# Designing a Nanobody Against a Bacterial GIY-YIG Domain-Containing Protein

The target is a GIY-YIG domain-containing protein from Bacteria, and the binder is a nanobody.

Target sequence: MTWYFYVVQTVKGALYAGITTNVRRRYHEHVTGSRKAAKFLRANPPSKLVFKCRIGSRSLALKVEYRFKRLPKRSKEAIIRTGVLHFDRKSGEIQQ

Starting nanobody sequence: QVQLVESGGGLVQAGGSLRLSCAASGFNSDFYIMHWYRQAPGKEREWVAAIISINGLTHYADSVKGRFTISRDNAKNTVYLQMNSLKPEDTAVYYCNVNFVDRYDENEDYWGQGTQVTVSA

Backbone model:
Amino acid sequence: MTWYFYVVQTVKGALYAGITTNVRRRYHEHVTGSRKAAKFLRANPPSKLVFKCRIGSRSLALKVEYRFKRLPKRSKEAIIRTGVLHFDRKSGEIQQ
Amino acid sequence: QVQLVESGGGLVQAGGSLRLSCAASGFNSDFYIMHWYRQAPGKEREWVAAIISINGLTHYADSVKGRFTISRDNAKNTVYLQMNSLKPEDTAVYYCNVNFVDRYDENEDYWGQGTQVTVSA
Repeated sequence: MTWYFYVVQTVKGALYAGITTNVRRRYHEHVTGSRKAAKFLRANPPSKLVFKCRIGSRSLALKVEYRFKRLPKRSKEAIIRTGVLHFDRKSGEIQQ
Repeated sequence: QVQLVESGGGLVQAGGSLRLSCAASGFNSDFYIMHWYRQAPGKEREWVAAIISINGLTHYADSVKGRFTISRDNAKNTVYLQMNSLKPEDTAVYYCNVNFVDRYDENEDYWGQGTQVTVSA
């Protein structure tokens, strides 16, 4: 099953990162405030999906998510603005 | 083509009320988030309220809770912002915005031109 990395921006501009096998389904769960929605996004309503990319394995997707969350905010914003995420296929290390 | 047109702005004294409308057209989806934002001169744009089309869930900024109510008329494709107990701090250009949940791959912000609200002391 192919895993994706995605980023949701909240109404106040905060960023929420996650992984899923189905971005459409997962984003719909967050927006509707369903019981499956992330606790953070129930308290901080989504505004829009700002980034999505195909990763591959769950293990690699988790590594990429971890690395992304540790980036400085301006680096996260640059990835979102350009729509480009470069990462090492073994370590999940985010390049540039 | 998605279009949003705000109306209902004006000049009102503190403590007064206004009702803003956002008339929407060109929607190809029934699953969207409608927002109101506002921007005062020299300030960053500030989120005010949101409503989710499919379940009617509403959200408000802390600064407007209890004073403002967002609502939607499904039949008219129109979203409203009822603004009560207005304060001079509410003076701003008010914008409506839509984001389509099931068309996120097309992923564009659609904005209206804005309507001016001025609250005199």

Every structure and every binding outcome described here is a computed prediction, not a laboratory measurement.

1. The first variant carries a single swap in the binder's CDR3, Arg103Pro. In the starting design, which serves as the first baseline, Arg103 has no steady contact with the target. The variant is predicted to be beneficial and becomes the new baseline. Pro103 makes no steady contact either, so the differences lie elsewhere: binder Ile33 now packs against target Ser47, and binder Asp102 trades a backbone hydrogen bond to target Arg24 for a salt bridge with it. Binder Asn99 loses its packing on Lys48, and Tyr104 its packing on Val23. These contacts do not settle why the variant gains; any effect of the proline is presumably indirect.

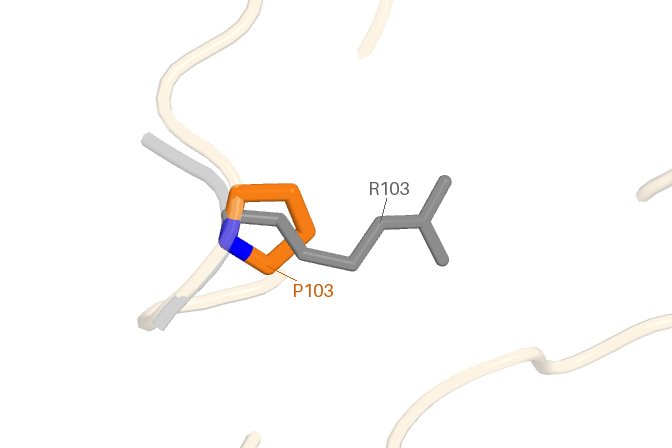
Close-up of Arg103Pro, with the old side chain in gray and the new one in orange; target residues would be blue, but none is close enough to be drawn. Each close-up shows one of several predicted models, with close polar atoms joined by dashes; only those that persist from model to model count as bonds in the text.

2. Two swaps come together here: Phe31Val in CDR1 and Asp105Gly in CDR3. Phe31 packs against target His28, Val31 and Thr32, while Asp105 has no steady contact in the baseline. The pair scores above the baseline in the predicted ranking, and both swaps are carried forward. Val31 of the binder keeps only His28, and Gly105 lies lightly against Val23, Leu49 and Lys52. The whole binder shifts its pose. His35 now hydrogen-bonds to the backbone of target Pro46, Tyr37 hydrogen-bonds to Ser47, and Trp47 packs on Pro45, at the cost of Ile33's contact with Ser47, Ile54's with Thr32 and Asn99's hydrogen bond to Ser47. Smaller side chains may let the binder resettle, but the pair cannot be divided into separate contributions.

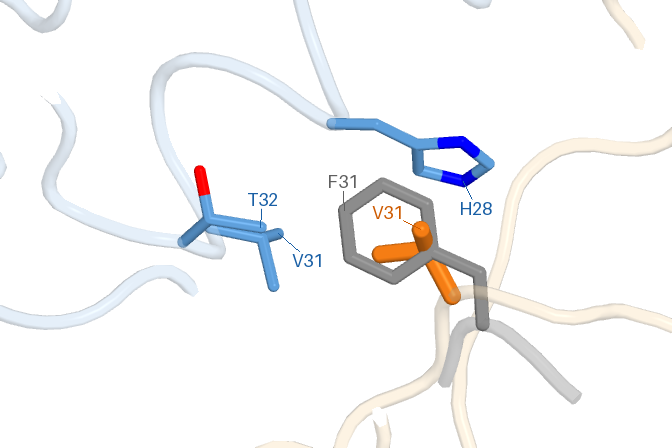
Close-up of Phe31Val, with the old binder laid onto the new pose, near target His28, Val31 and Thr32.

3. This variant joins Asn28Thr in CDR1 to Asn107Tyr in CDR3. Asn28 has no steady target contact. Asn107 packs on target Leu49, and its side chain hydrogen-bonds to that residue's backbone. Together the swaps are predicted to be deleterious, so the baseline stands. Thr28 still touches nothing steadily. Tyr107 packs on Tyr27, Lys48 and Leu49 but loses the hydrogen bond. Around it, His35 exchanges its bond to the Pro46 backbone for one to the Ser47 backbone, Asn99 also bonds to the Ser47 backbone but leaves Tyr27, and Trp47 loses Pro45. The added aromatic surface probably does not repay the lost polar contact, though two swaps made at once leave the blame open.

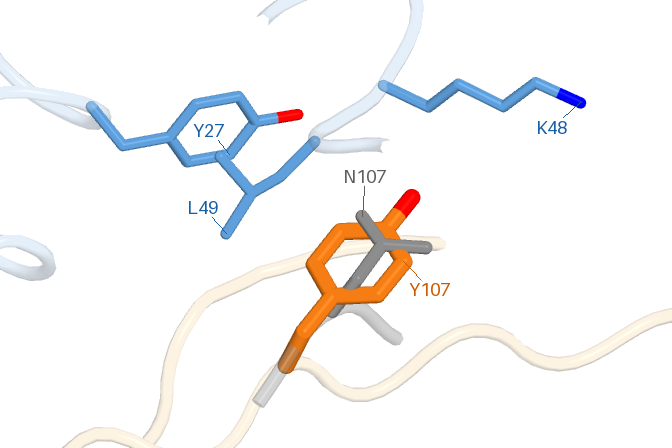
Close-up of Asn107Tyr, from the variant that also carries Asn28Thr, near target Tyr27, Lys48 and Leu49.

4. Asn107Tyr is now tested alone, against the same baseline, in which Asn107 both packs on Leu49 and hydrogen-bonds to its backbone. The variant scores below the baseline and is not kept. Tyr107 retains packing on Leu49 without the hydrogen bond, and His35, Asn99 and Trp47 rearrange just as they do in the previous variant. The tyrosine is therefore enough to cause a predicted loss without any change at position 28. The likely reason is that a bulky aromatic ring replaces a small polar side chain that suits this spot.

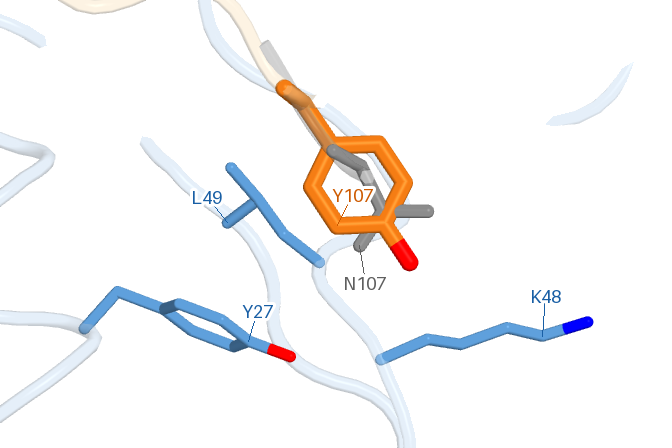
Close-up of Asn107Tyr as a single swap, near target Tyr27, Lys48 and Leu49.

5. Next come Ser29Pro in CDR1 and Asn107His in CDR3. Ser29 makes only light contact with target Arg24 and His28, and Asn107 has the Leu49 contacts already described. The pair is predicted to be strongly deleterious, and the baseline is unchanged. Pro29 has no steady contact. His107 still packs on Leu49 but makes no hydrogen bond to it, even though histidine is polar, and the same rearrangement of His35, Asn99 and Trp47 appears. Losing the asparagine's bond may account for part of the drop; how much the proline adds cannot be told.

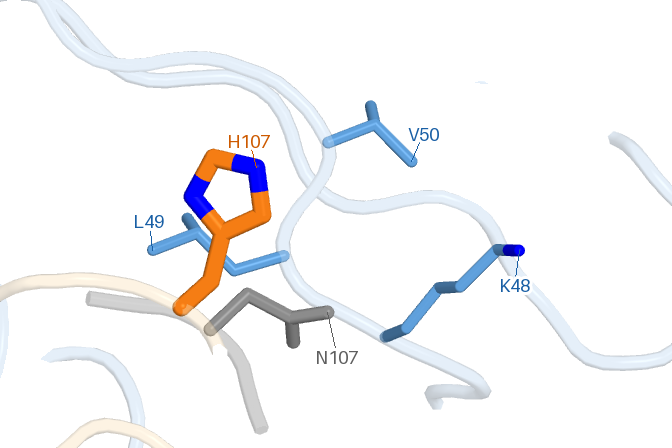
Close-up of Asn107His, near target Lys48, Leu49 and Val50.

6. Three swaps are combined: Ile52Val in CDR2, with Tyr104Trp and Gly105Glu in CDR3. Ile52 packs on target Val31 and Thr32, Tyr104 lightly contacts Lys52, and Gly105 lies lightly against Val23, Leu49 and Lys52. The variant scores far below the baseline, which is retained. The prediction settles on no reliable placement for the binder, so there are no new contacts to interpret. Glutamate could in principle attract the positively charged Lys52, but any such attraction does not rescue the combination. Added bulk at 104 and 105 may be the difficulty, though the three swaps are not separated.

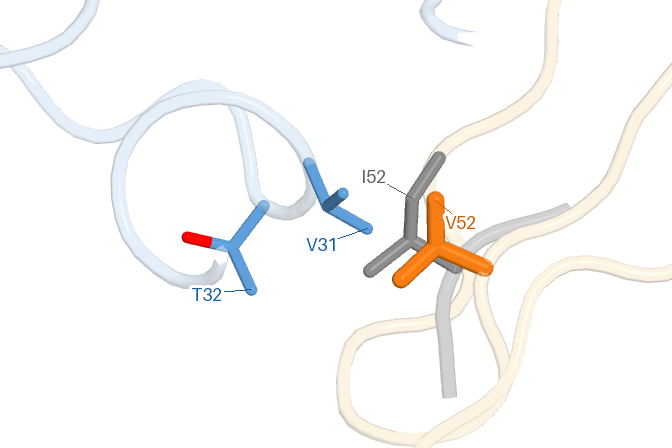
Close-up of Ile52Val, near target Val31 and Thr32.

7. Both swaps in this variant enlarge CDR3 side chains: Val101Phe and Gly105Tyr. Val101 forms backbone hydrogen bonds to target Arg24 and His28 and packs on Arg24, Tyr27 and Leu49. Gly105 has the light contacts noted above. The prediction is strongly deleterious, and neither swap is kept. Once more the binder has no trustworthy predicted position, so the contacts cannot explain the result. One plausible inference is that two large aromatic rings do not fit where small residues sat, but either could be responsible.

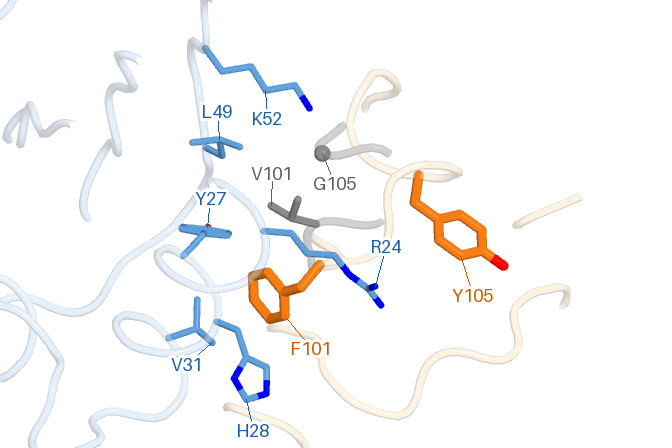
Close-up of Val101Phe and Gly105Tyr, near target Arg24, Tyr27, His28, Val31, Leu49 and Lys52.

8. A single CDR3 swap, Phe100Val, replaces an aromatic side chain that makes only slight contact with target His28. The variant scores far below the baseline, so Phe100 remains. The predicted binding arrangement becomes unreliable, and no contact for Val100 can be read. So slight a contact does not explain so large a loss. Phe100 may matter chiefly by supporting the binder's own loop, though the contacts cannot confirm this.

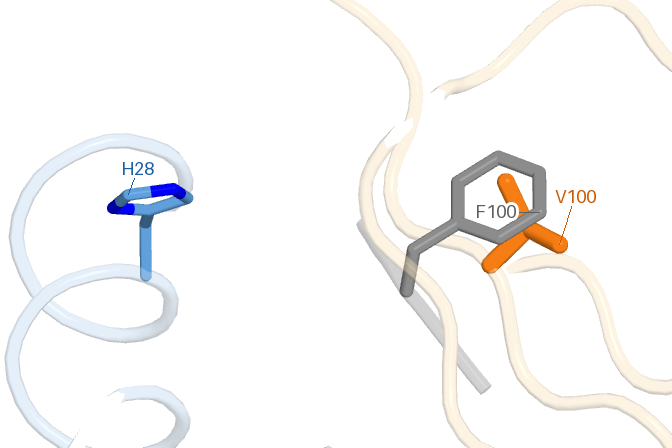
Close-up of Phe100Val, near target His28.

9. Asn107Phe returns to the position facing Leu49, where asparagine packs and makes a side-chain hydrogen bond to the target backbone. The swap is predicted to be deleterious, and the baseline keeps its asparagine. Phe107 in fact packs more widely, on Leu49, Val50, Phe51 and Lys52, but it cannot form the side-chain hydrogen bond. His35 and Trp47 shift as they do with the other replacements here, and Asn99 loses its packing on Tyr27 while forming hydrogen bonds elsewhere. More nonpolar contact apparently does not compensate for the lost polarity.

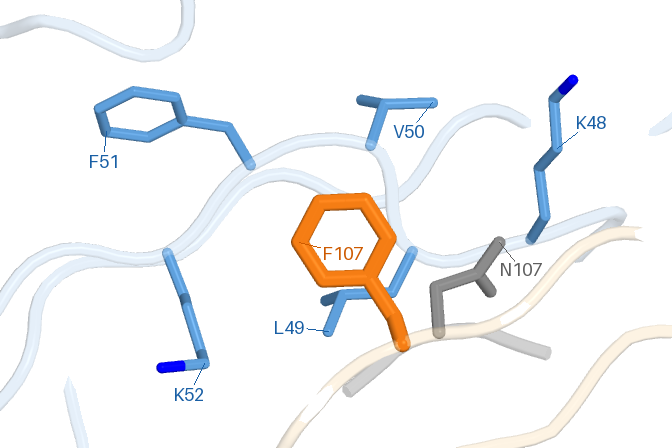
Close-up of Asn107Phe, near target Lys48, Leu49, Val50, Phe51 and Lys52.

10. In CDR2, Ile54Val trims a nonpolar side chain that only grazes target Thr32. The swap is predicted to be neutral, and the baseline is left as it was. Val54 grazes the same threonine, and no other contact changes. The two side chains are alike in character and differ little in size, which probably explains why the prediction hardly responds.

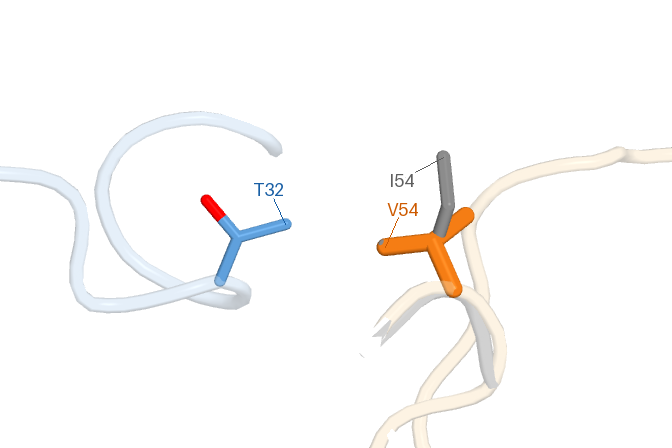
Close-up of Ile54Val, near target Thr32.

11. This variant pairs Asn55Asp in CDR2 with Glu106Gln in CDR3. The Asn55 side chain hydrogen-bonds to the backbone of target Thr32, and Glu106 forms a salt bridge with target Lys52. The combination scores below the baseline and is set aside. Asp55 makes only slight contact with Thr32, and Gln106 only slight contact with Lys52. Glutamine is uncharged and cannot form a salt bridge, so a weaker interaction with Lys52 is a reasonable inference. Two anchors are disturbed at once, however, and their shares of the loss remain unknown.

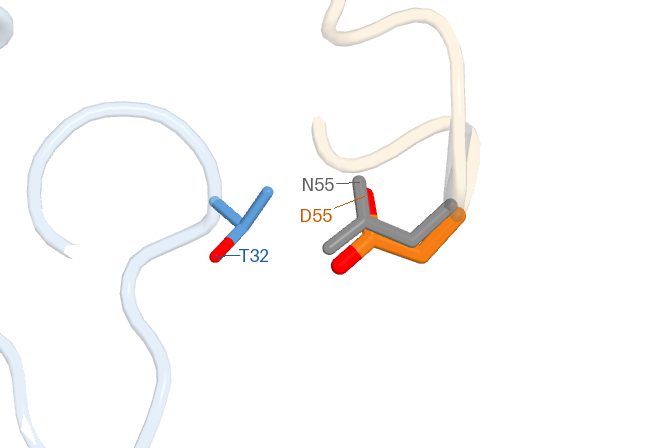
Close-up of Asn55Asp, near target Thr32.

12. Three swaps are made together: Ile52Val in CDR2, and Pro103Arg and Asp109Thr in CDR3. Ile52 packs on target Val31 and Thr32, Pro103 lightly meets Arg24, and Asp109 lightly meets Ser47 and Lys48. The variant is predicted to be beneficial, and all three swaps enter the new baseline, restoring the original arginine at 103. Val52 keeps both of its predecessor's contacts, Arg103 still lightly meets Arg24, and Thr109 retains only Lys48. Elsewhere, Ser29 gains a hydrogen bond to Arg24, Ile54 packs on Thr32, and the Tyr104 backbone hydrogen-bonds to Lys52. These gains may underlie the improvement, but no single swap can claim it.

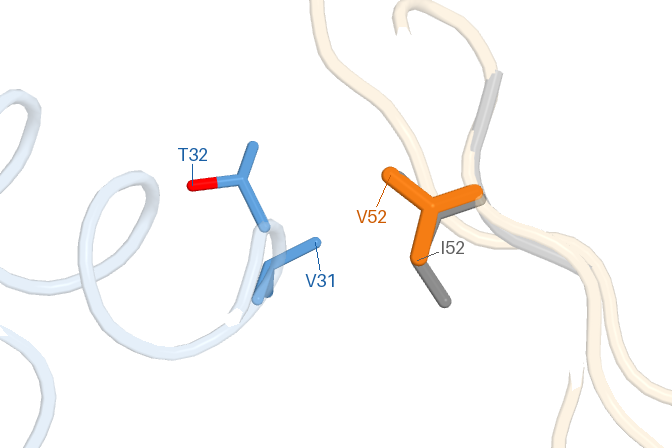
Close-up of Ile52Val, from the variant that also carries Pro103Arg and Asp109Thr, near target Val31 and Thr32.

13. Ser29Tyr in CDR1, His59Asn in CDR2 and Val101Pro in CDR3 form the next variant. In the new baseline, Ser29 hydrogen-bonds to target Arg24, His59 packs on Pro45, and Val101 makes backbone hydrogen bonds to Arg24 and His28 while packing on Arg24, Tyr27 and Leu49. The trio is predicted to be strongly deleterious and is not kept. No dependable binding position emerges, so the new side chains have no contacts to report. Proline has a reduced capacity for backbone hydrogen bonding, which could undermine position 101, but the other two swaps may also contribute.

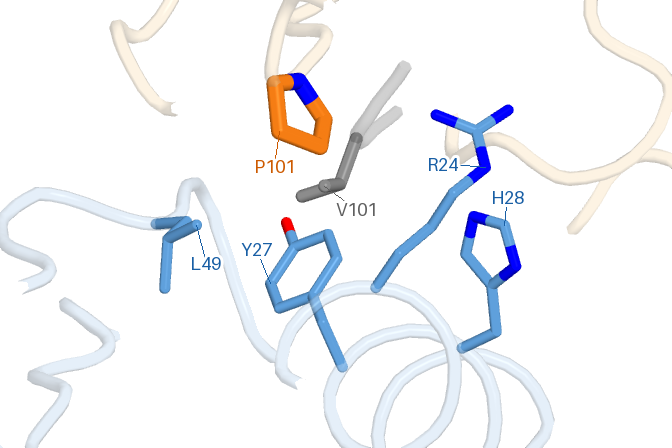
Close-up of Val101Pro, near target Arg24, Tyr27, His28 and Leu49.

14. Two neighboring CDR1 residues change: Ser29Thr and Asp30Asn. Ser29 hydrogen-bonds to target Arg24, and Asp30 lightly touches the same arginine. The pair scores level with the baseline, which does not change. Thr29 keeps the hydrogen bond, Asn30 has no steady contact, and the Val101 backbone loses its bond to His28. Serine and threonine both carry a hydroxyl group, which likely explains why the contact at 29 survives.

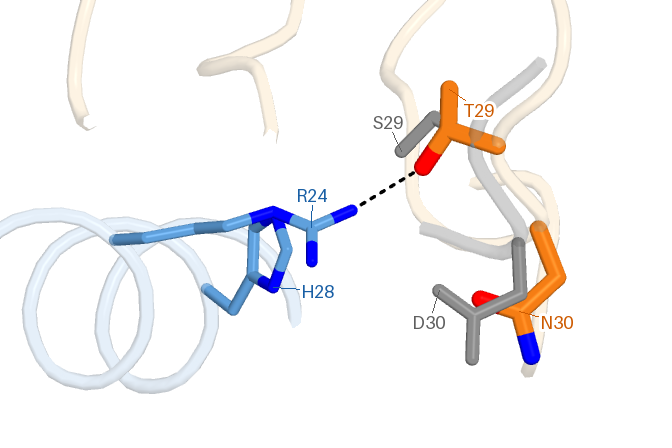
Close-up of Ser29Thr and Asp30Asn, near target Arg24 and His28.

15. Val31Ile lengthens a CDR1 side chain that packs on target His28. Its predicted effect is neutral, and valine stays in the baseline. Ile31 also packs on His28, although Ser29 loses its hydrogen bond to Arg24. Both residues are nonpolar and similar in size, so their near equivalence here is unsurprising.

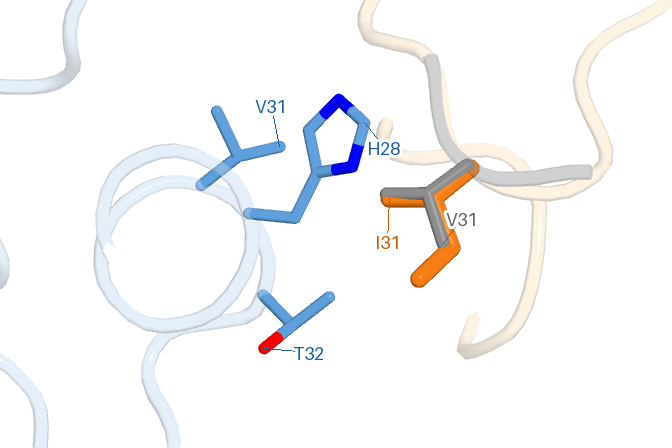
Close-up of Val31Ile, near target His28, Val31 and Thr32.

16. In CDR3, Asp102Ser is combined with Gly105Asn. Asp102 contacts target Arg24 through a backbone hydrogen bond, and Gly105 contacts Lys52 in the same manner. The variant ranks about even with the baseline, and neither swap is adopted. Ser102 preserves the backbone bond to Arg24. Asn105 packs on Lys52 and uses its side chain to hydrogen-bond to the Arg24 backbone, while the Tyr104 backbone loses its bond to Lys52. The contact at 102 does not depend on the side chain, which may be why serine is tolerated, and the gains and losses nearby may roughly cancel.

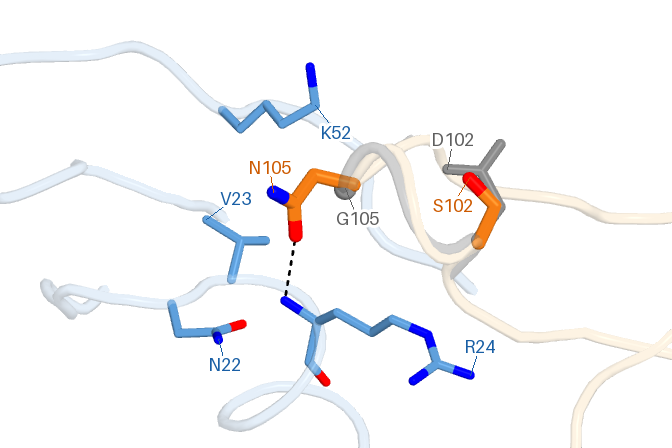
Close-up of Gly105Asn and Asp102Ser, near target Asn22, Val23, Arg24 and Lys52.

17. This variant combines Val31Trp in CDR1 with Tyr104Asp and Glu106Gly in CDR3. Val31 packs on target His28, the Tyr104 backbone hydrogen-bonds to Lys52, and Glu106 forms a salt bridge with Lys52. The trio is predicted to be deleterious, leaving the baseline in place. Trp31 reaches Arg24, Tyr27, His28 and Val31 on the target, but Asp104 and Gly106 have only slight contact with Lys52. Val52 and Ile54 lose their packing on Thr32, and the Val101 backbone loses its bond to His28. Glycine has no charged side chain to pair with Lys52, a likely part of the loss, though the swaps are not tested apart.

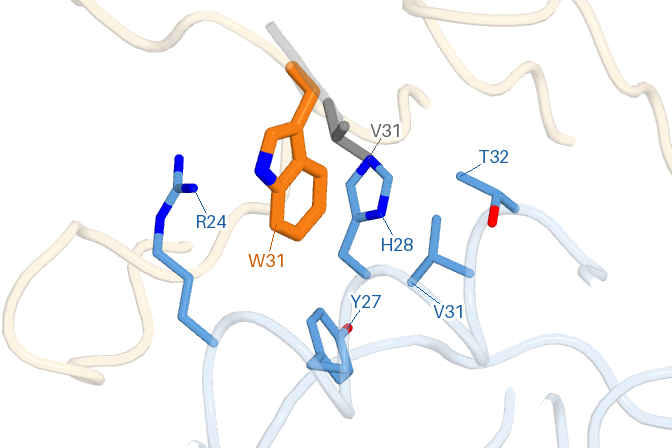
Close-up of Val31Trp, near target Arg24, Tyr27, His28, Val31 and Thr32.

18. Val31Thr puts a polar side chain of similar size where valine packs on target His28. The swap is predicted to be neutral, and the baseline keeps valine. Thr31 packs on His28 too, with no other contact changed. The modest contact at this position apparently depends little on whether the small side chain is polar or nonpolar.

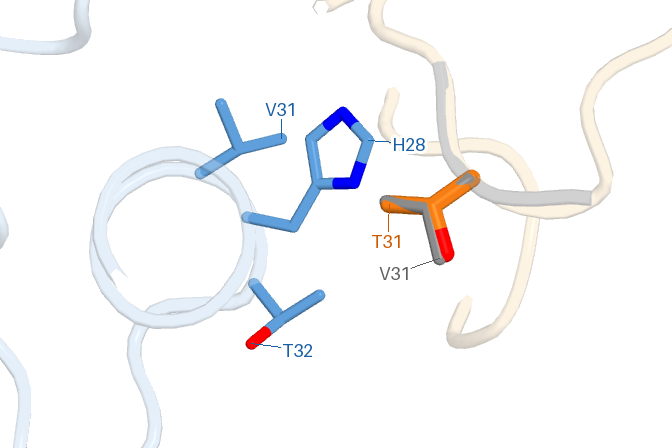
Close-up of Val31Thr, near target His28, Val31 and Thr32.

The best design overall is the baseline established by the variant combining Ile52Val, Pro103Arg and Asp109Thr. Relative to the starting nanobody it carries Phe31Val, Ile52Val, Asp105Gly and Asp109Thr, and it is predicted to bind far better.

Final nanobody sequence: QVQLVESGGGLVQAGGSLRLSCAASGFNSDVYIMHWYRQAPGKEREWVAAIVSINGLTHYADSVKGRFTISRDNAKNTVYLQMNSLKPEDTAVYYCNVNFVDRYGENETYWGQGTQVTVSA

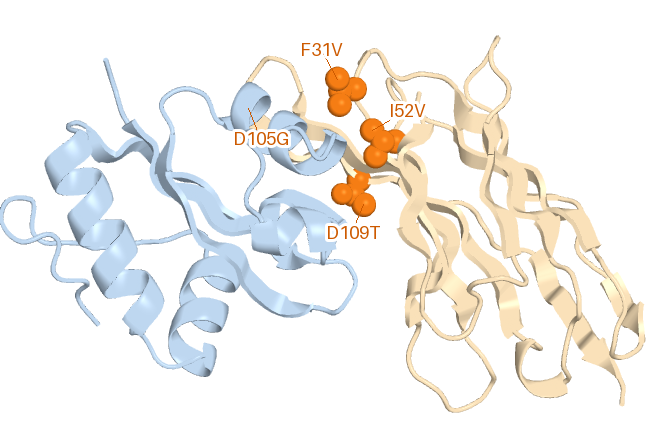
The whole final complex, with the target in pale blue, the binder in pale orange, and the side chains that differ from the starting design shown as orange spheres.

## What this target wants from a binder

The predictions favor a small polar side chain at binder position 107. Asparagine packs on target Leu49 and hydrogen-bonds to its backbone; tyrosine and phenylalanine each score worse alone, and histidine does so alongside another swap. Near target Lys52, they favor keeping the negative charge of Glu106, since both variants that remove it lose ground, though always with other changes present.

Against target Val31 and Thr32, compact nonpolar residues serve at 52 and 54, where valine and isoleucine both appear workable. Asn55 adds a hydrogen bond to the Thr32 backbone, and its loss accompanies a poorer prediction. At 31, valine, isoleucine and threonine perform alike; tryptophan reaches more of the target but appears only in a losing combination. At 29, serine or threonine can hydrogen-bond to target Arg24, while proline and tyrosine occur only in strongly losing combinations.

In CDR3, the predictions favor retaining Phe100, whose replacement alone is severely penalized, and Val101, whose backbone bonds to Arg24 and His28. Glycine or asparagine is tolerated at 105, whereas glutamate and tyrosine appear only in failed combinations. Position 103 is less decisive: arginine and proline both occur in improved variants. His35, Tyr37 and Trp47, which contact target Pro46, Ser47, and Val11 with Pro45, are never varied, so their contacts are worth preserving but their importance is untested.

The main thing to avoid, on these predictions, is trading a well-placed polar contact for aromatic bulk: a larger contact area does not by itself produce a better design.